Substitutions in a minibinder against the cellulose biosynthesis protein BcsB

Target, the cyclic di-GMP-binding regulatory protein BcsB from Lactobacillaceae (possibly a single domain): MLINVSQVHAEDLTYTQNFQNDTMTLSGKSTSTSMYFTKMDYWNIKKATFNFNYQVSQLADKEISDITISLNGVKFFSFRPAHRSGFQSKEVEIPLELLEGTNKLEIKGQILNEKDSKSYNLAQTPANWLTIKAGSNVNFKYEVDCKFNPNFWTNLSA

Starting binder, 83 residues: MIKIKLINTDNGLRIRDASIKKLDDDIILLAFLLVNDDDGDEYEFNVKKVKKDENGDYVTEVDDVKVTITEDDDGTFRVKVED

The two are predicted to dock like this:
Amino acid sequence: MLINVSQVHAEDLTYTQNFQNDTMTLSGKSTSTSMYFTKMDYWNIKKATFNFNYQVSQLADKEISDITISLNGVKFFSFRPAHRSGFQSKEVEIPLELLEGTNKLEIKGQILNEKDSKSYNLAQTPANWLTIKAGSNVNFKYEVDCKFNPNFWTNLSA
Amino acid sequence: MIKIKLINTDNGLRIRDASIKKLDDDIILLAFLLVNDDDGDEYEFNVKKVKKDENGDYVTEVDDVKVTITEDDDGTFRVKVED
């Protein structure tokens, strides 16, 4: 049963889709991975967030390492990864202007150590990795757009 | 893939990174990272929808910083921080 129209803004609706089902390690100096998700036409989205749980090698050099997040081919967030032990959580707001009906969110990792900055060591080392923890996700807070969902009107008893 | 060249100025502000998507013949979606030589480890891109002006350029502004985008004949976009 839909809520009363006078109370629509009291409780935002949410949608969450996991980035992937399992914790995943990407090995290499330059890696990428993607997820796809769909935005429903009847969502009036108020906020979109990518909740990112990650770890990089503790040997990673933050001055030359970079994680970049893109939506639909457009970069919207970049940061230097923390090289502390354990997984790090990062909440990243997705610009609503970038959302389409079907969306591709991409994480690109450039994970380099201090030896890589000196450029003559071409060998890949165990310090070149990015792990993405299971439970990383995209979250929308939205309202139902009554113009696109006629059943919404009948259930609101307005 | 759209090729982008970044053109920084002497005033301490610079574009560290940018992405462009063409939405129409005269409209682009521009995302750019403007930094002011600080130690920040996190960067949110400025995302703008920009229409080509009468001079053939795409011009936008964030925090009184003007950014001008020009498409070269080979399809490369030059993204320049103005004064």

The site centred on target strand V74 to F79, with hydrophobic P95 and L98 and charged K62, R80, K90, E97 and E100 nearby. Binder residues D41, Y43 and F45 formed backbone hydrogen bonds with target R80, S78 and F76, respectively. All structures and binding outcomes here were computational predictions, not measurements. Each candidate was built from and compared with the incumbent, the best design up to that point.

(1) The first candidate changed K to G at position 21 and D to E at 41. Binder K21 had touched target N72 and V74 and formed a salt bridge with E100, while D41 had paired with target K62. The substitutions were predicted to be harmful, and no reliable pose emerged. Glycine probably cost a salt bridge and loosened its strand, although its effect was not isolated.

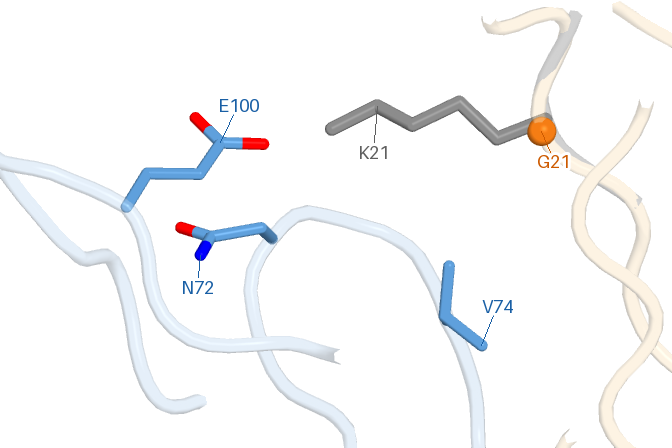
K to G at binder position 21 on the incumbent's pose, with the old side chain gray, the new residue orange and target N72, V74 and E100 blue. These views use one predicted model apiece and draw its polar contacts as dashes; the text follows the consensus of the predictions, so the two can differ.

(2) R to D at position 16 replaced a positive charge near target R80, and K to H at 21 replaced the partner of target E100. The candidate was far less likely to bind, by the model, and could not be placed with confidence. Any relief of repulsion may have been outweighed by short, mostly neutral histidine pairing poorly with E100.

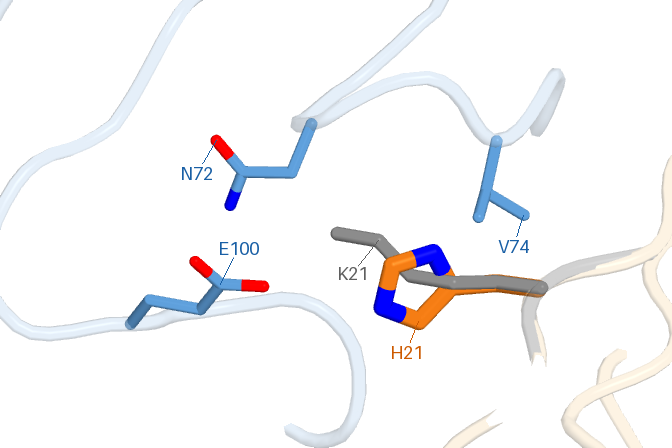
K to H at position 21, overlaid on the incumbent's pose beside target N72, V74 and E100.

(3) L to N at position 29 came with D to G at 64 and T to I at 76. Only L29 had made steady contact, resting against target L98. The set was predicted to be strongly deleterious, leaving the binding mode uncertain. Polar asparagine plausibly suited this hydrophobic spot poorly, though the other substitutions could have disturbed the fold.

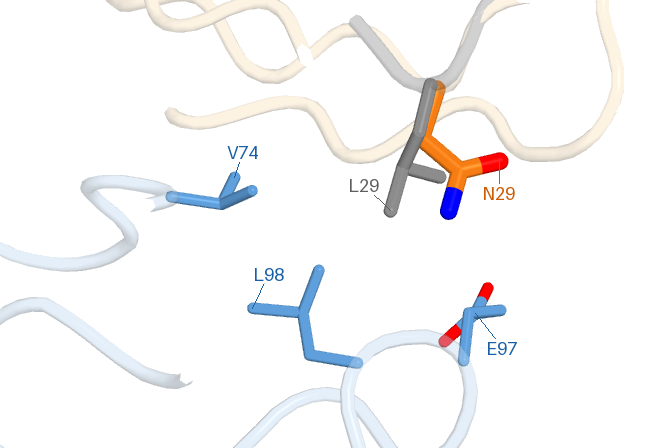
L to N at position 29, superimposed on the incumbent's pose near target V74, E97 and L98.

(4) This candidate carried F to I at position 45 and V to R at 47. F45 had lain along target K75 to S78, and V47 against target P95 and L98. The pair was predicted to destabilize the complex greatly. No dependable pose was found, perhaps because a broad ring was lost as a charge entered a nonpolar patch.

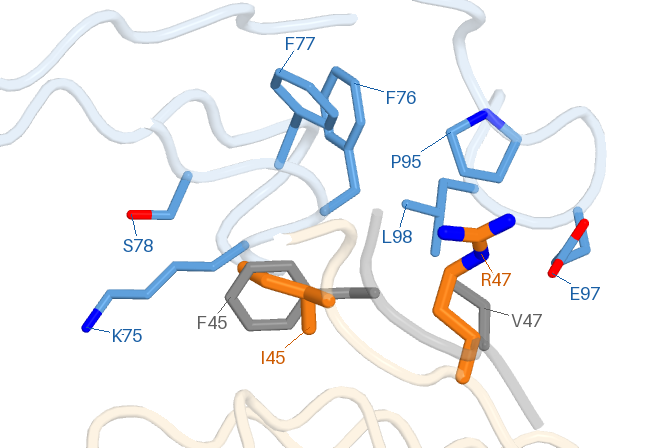
F to I at position 45 and V to R at 47, with target K75 to S78, P95, E97 and L98.

(5) K to G at position 21, D to S at 41 and V to A at 47 shortened the partners of target E100, K62 and the P95/L98 patch, respectively. The combination was predicted to be very harmful, with no settled placement. Removing two salt bridges and some hydrophobic surface probably left too little to hold the binder.

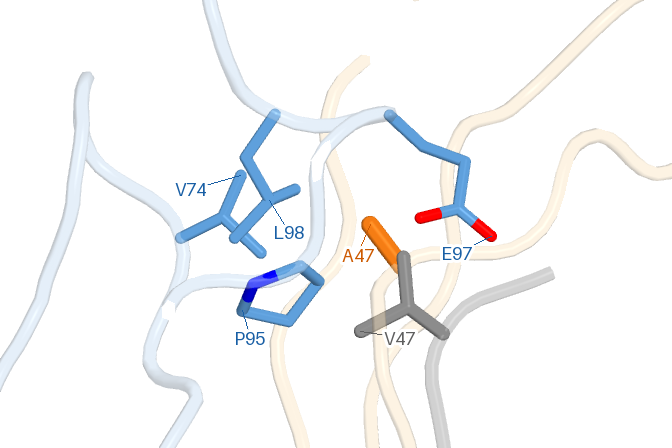
V to A at position 47, set on the incumbent's pose with target V74, P95, E97 and L98.

(6) E to R at position 42 accompanied F to L at 45. E42 had contacted target F77 and F79 and paired with K90, while F45 had covered the target strand. By the model, binding became much less likely, and the geometry was unresolved. Arginine may have repelled K90, and leucine lacked the flat face of a ring.

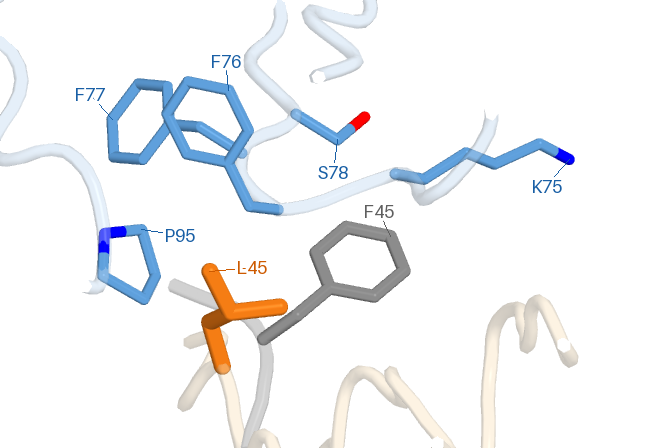
F to L at position 45, overlaid on the incumbent's pose with target K75 to S78 and P95.

(7) D to Y at position 17 and F to M at 45 altered two neighbours of target K75, of which D17 had supplied a salt bridge. The result was predicted to be highly deleterious and gave no trustworthy pose. Loss of the charge pair, the aromatic packing at 45 or both could have been responsible.

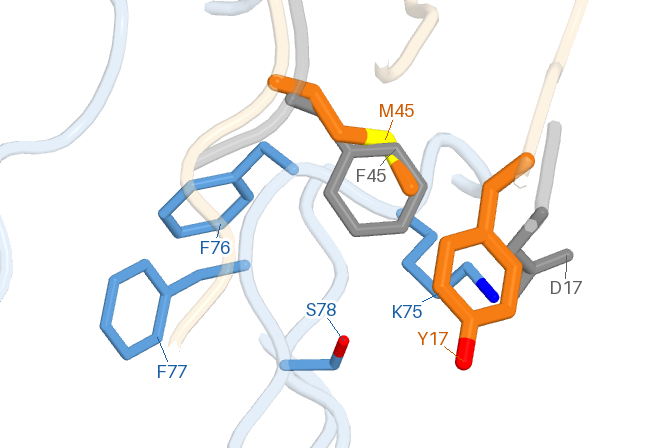
F to M at position 45 and D to Y at 17, beside target K75 to S78.

(8) Still on the starting design, K to R at position 21 and F to Y at 45 changed the partner of target E100 and the ring over the target strand. The pair was predicted to stabilize the complex greatly, and this candidate became the incumbent. R21 kept the E100 salt bridge and a hydrogen bond to the target N72 backbone, and Y45 lay against target K75 to F77, while binder S19 lost its hydrogen bond to the K75 backbone. Conserving charge and ring probably preserved the interface, but the contacts did not explain the gain, and neither substitution was tested alone.

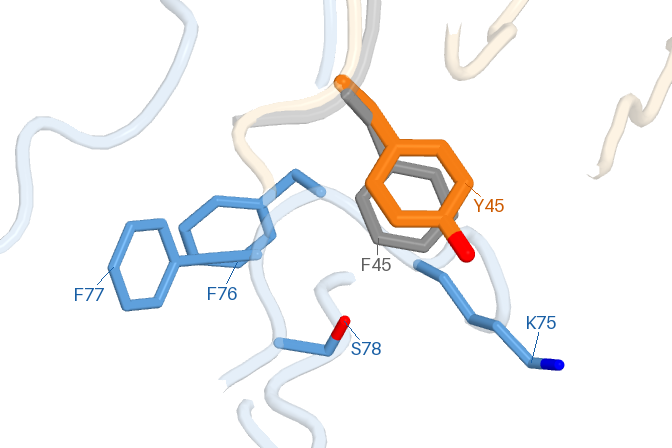
F to Y at position 45, beside target K75 to S78.

(9) I to L at position 15 and D to S at 37 involved residues without persistent target contacts. Together they were predicted to be harmful. The replacements made no steady contact either, so the interface offered no explanation.

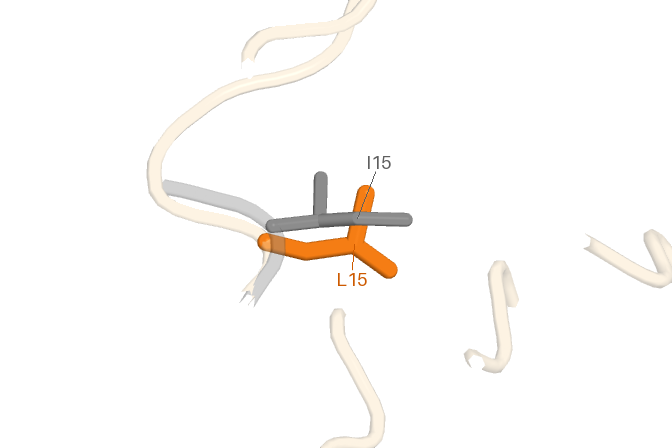
I to L at position 15, with no target residue near enough to draw.

(10) This candidate combined E to T at position 42, Y to M at 45 and K to R at 49. E42 had paired with target K90, Y45 had covered the target strand, and K49 had touched target E97. The changes were predicted to destabilize the complex severely, and no convincing pose remained. This fitted a need for a ring at 45, though losing the acid at 42 may also have mattered.

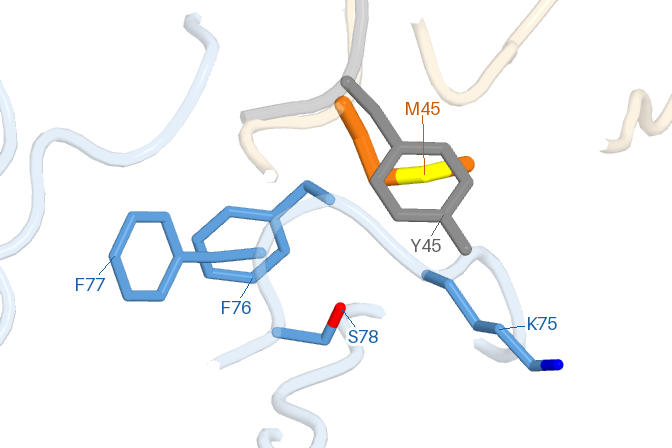
Y to M at position 45, superimposed on the incumbent's pose with target K75 to S78.

(11) S to N at position 19 was paired with Y to Q at 43. S19 had grazed target V74, and Y43 had rested on target S78. The modelled interface deteriorated. Q43 kept the backbone bond to S78 but lost the packing, which may have outweighed the contacts N19 gained with target V74 and K75, including a hydrogen bond.

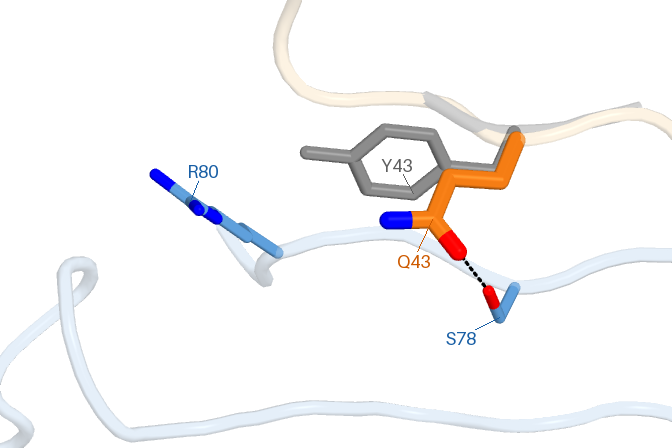
Y to Q at position 43, near target S78 and R80.

(12) R to H at position 21, V to R at 47 and K to R at 49 changed the partners of target E100, the P95/L98 patch and E97, respectively. The modelled interface deteriorated sharply. H21 touched target G73 and V74 but lacked the E100 salt bridge, R49 made no steady contact, and binder L29 shifted from target L98 to V74. R47 gained a salt bridge with E97, apparently too little to offset those losses and a charge on the hydrophobic patch.

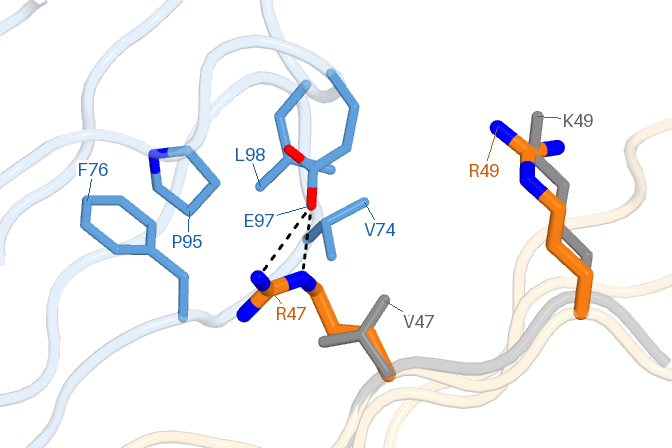
V to R at position 47 and K to R at 49, with the earlier binder laid onto the candidate's pose near target V74, F76, P95, E97 and L98.

(13) A to G at position 31 came with V to I at 47 and D to N at 83. A31 had brushed target V74 and K75, V47 had sat on target P95 and L98, and D83 had lacked steady contact. The set was predicted to be beneficial and was carried into a new incumbent. I47 additionally reached target F76 and E97, and binder S19 regained its bond to the K75 backbone, although binder Y43 lost its packing against target S78. With contacts at 31 and 83 unchanged, fuller packing by isoleucine was a plausible but unisolated cause.

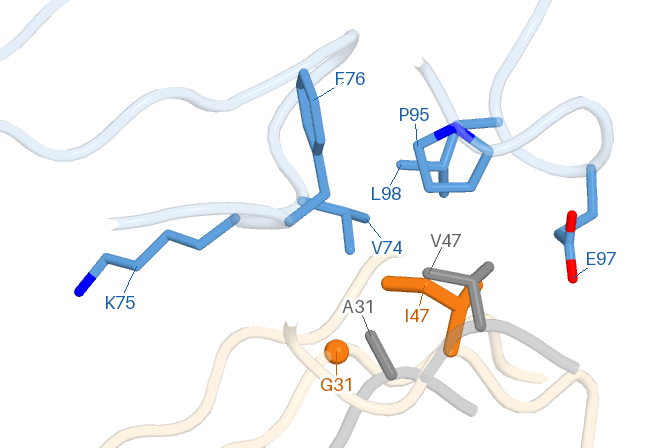
V to I at position 47 and A to G at 31, with target V74 to F76, P95, E97 and L98.

(14) Y to V at position 45 and I to Y at 47 took the ring off the target strand and introduced one at the position facing target P95 and L98. The exchange was predicted to be very harmful, and the binder had no reliable placement. Valine was probably too small for the first site, and tyrosine possibly too bulky for the second.

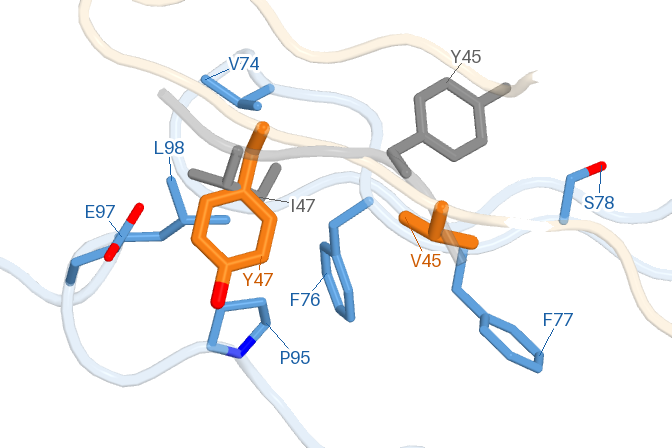
Y to V at position 45 and I to Y at 47, with target V74, F76 to S78, P95, E97 and L98.

(15) D to E at position 41 and E to Q at 44 altered the partners of target K62 and F77, respectively. The pair was predicted to be neutral, and the incumbent stayed. E41 retained the K62 salt bridge and the backbone bond with target R80, while Q44 hydrogen-bonded to the target F76 backbone. Either acid seemed adequate at 41, pointing to glycine as the likelier problem in candidate 1.

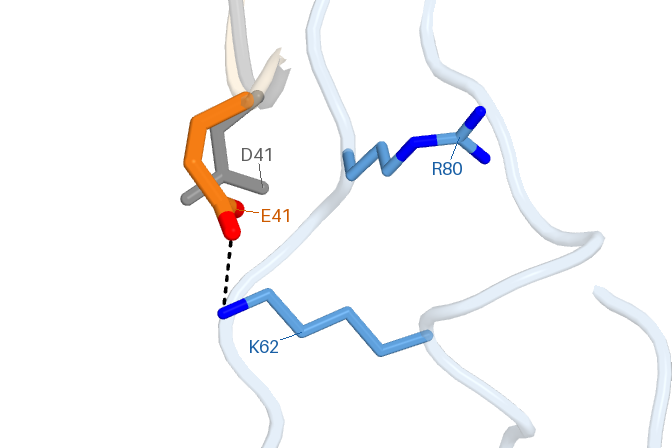
D to E at position 41, beside target K62 and R80.

(16) L to N at position 29 was combined with L to F at 30. L29 had contacted target V74 and L98, whereas L30 had only skimmed V74. The candidate was much less likely to bind, by the model, and its pose was uncertain. As in candidate 3, losing a hydrophobic side chain at 29 was a likely contributor, though the larger residue at 30 might also have strained the fold.

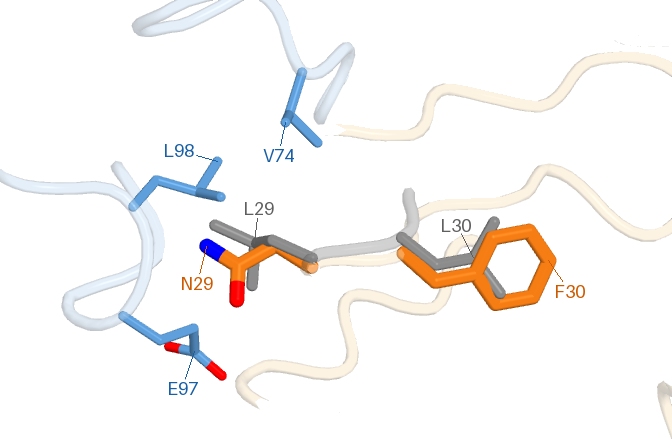
L to N at position 29 and L to F at 30, on the incumbent's pose near target V74, E97 and L98.

The best design was candidate 13, which the model rated far more likely to bind than the start. It carried K to R at position 21, A to G at 31, F to Y at 45, V to I at 47 and D to N at 83.

Final binder: MIKIKLINTDNGLRIRDASIRKLDDDIILLGFLLVNDDDGDEYEYNIKKVKKDENGDYVTEVDDVKVTITEDDDGTFRVKVEN

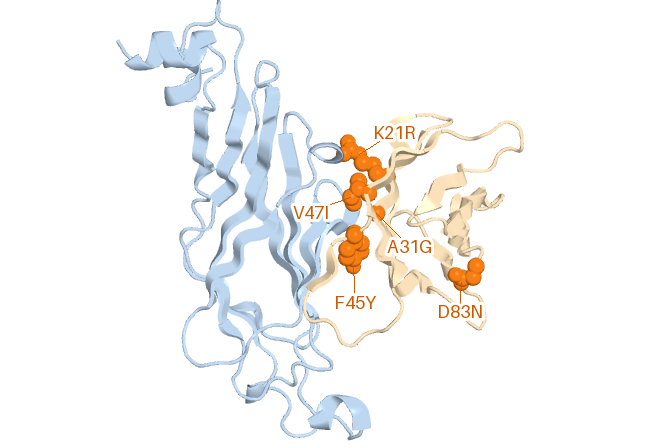
The final complex, with the target pale blue, the binder pale orange and side chains differing from the start as orange spheres.

Overall, the predictions favored a binder whose backbone at 41, 43 and 45 paired with target R80, S78 and F76. They favored an aromatic ring at 45 over the target strand and medium-sized aliphatic side chains at 29 and 47 around target L98, with Y45, L29 and I47 in the best design. Complementary charges surrounded this core: a long basic residue at 21 for target E100, and acids at 17, 41 and 42 for target K75, K62 and K90. The predictions disfavored candidates with a nonaromatic residue at 45, asparagine at 29, glutamine at 43, a small, charged or bulky residue at 47, or the loss of those charge pairs. Because every candidate combined substitutions, these preferences for individual positions remained inferences.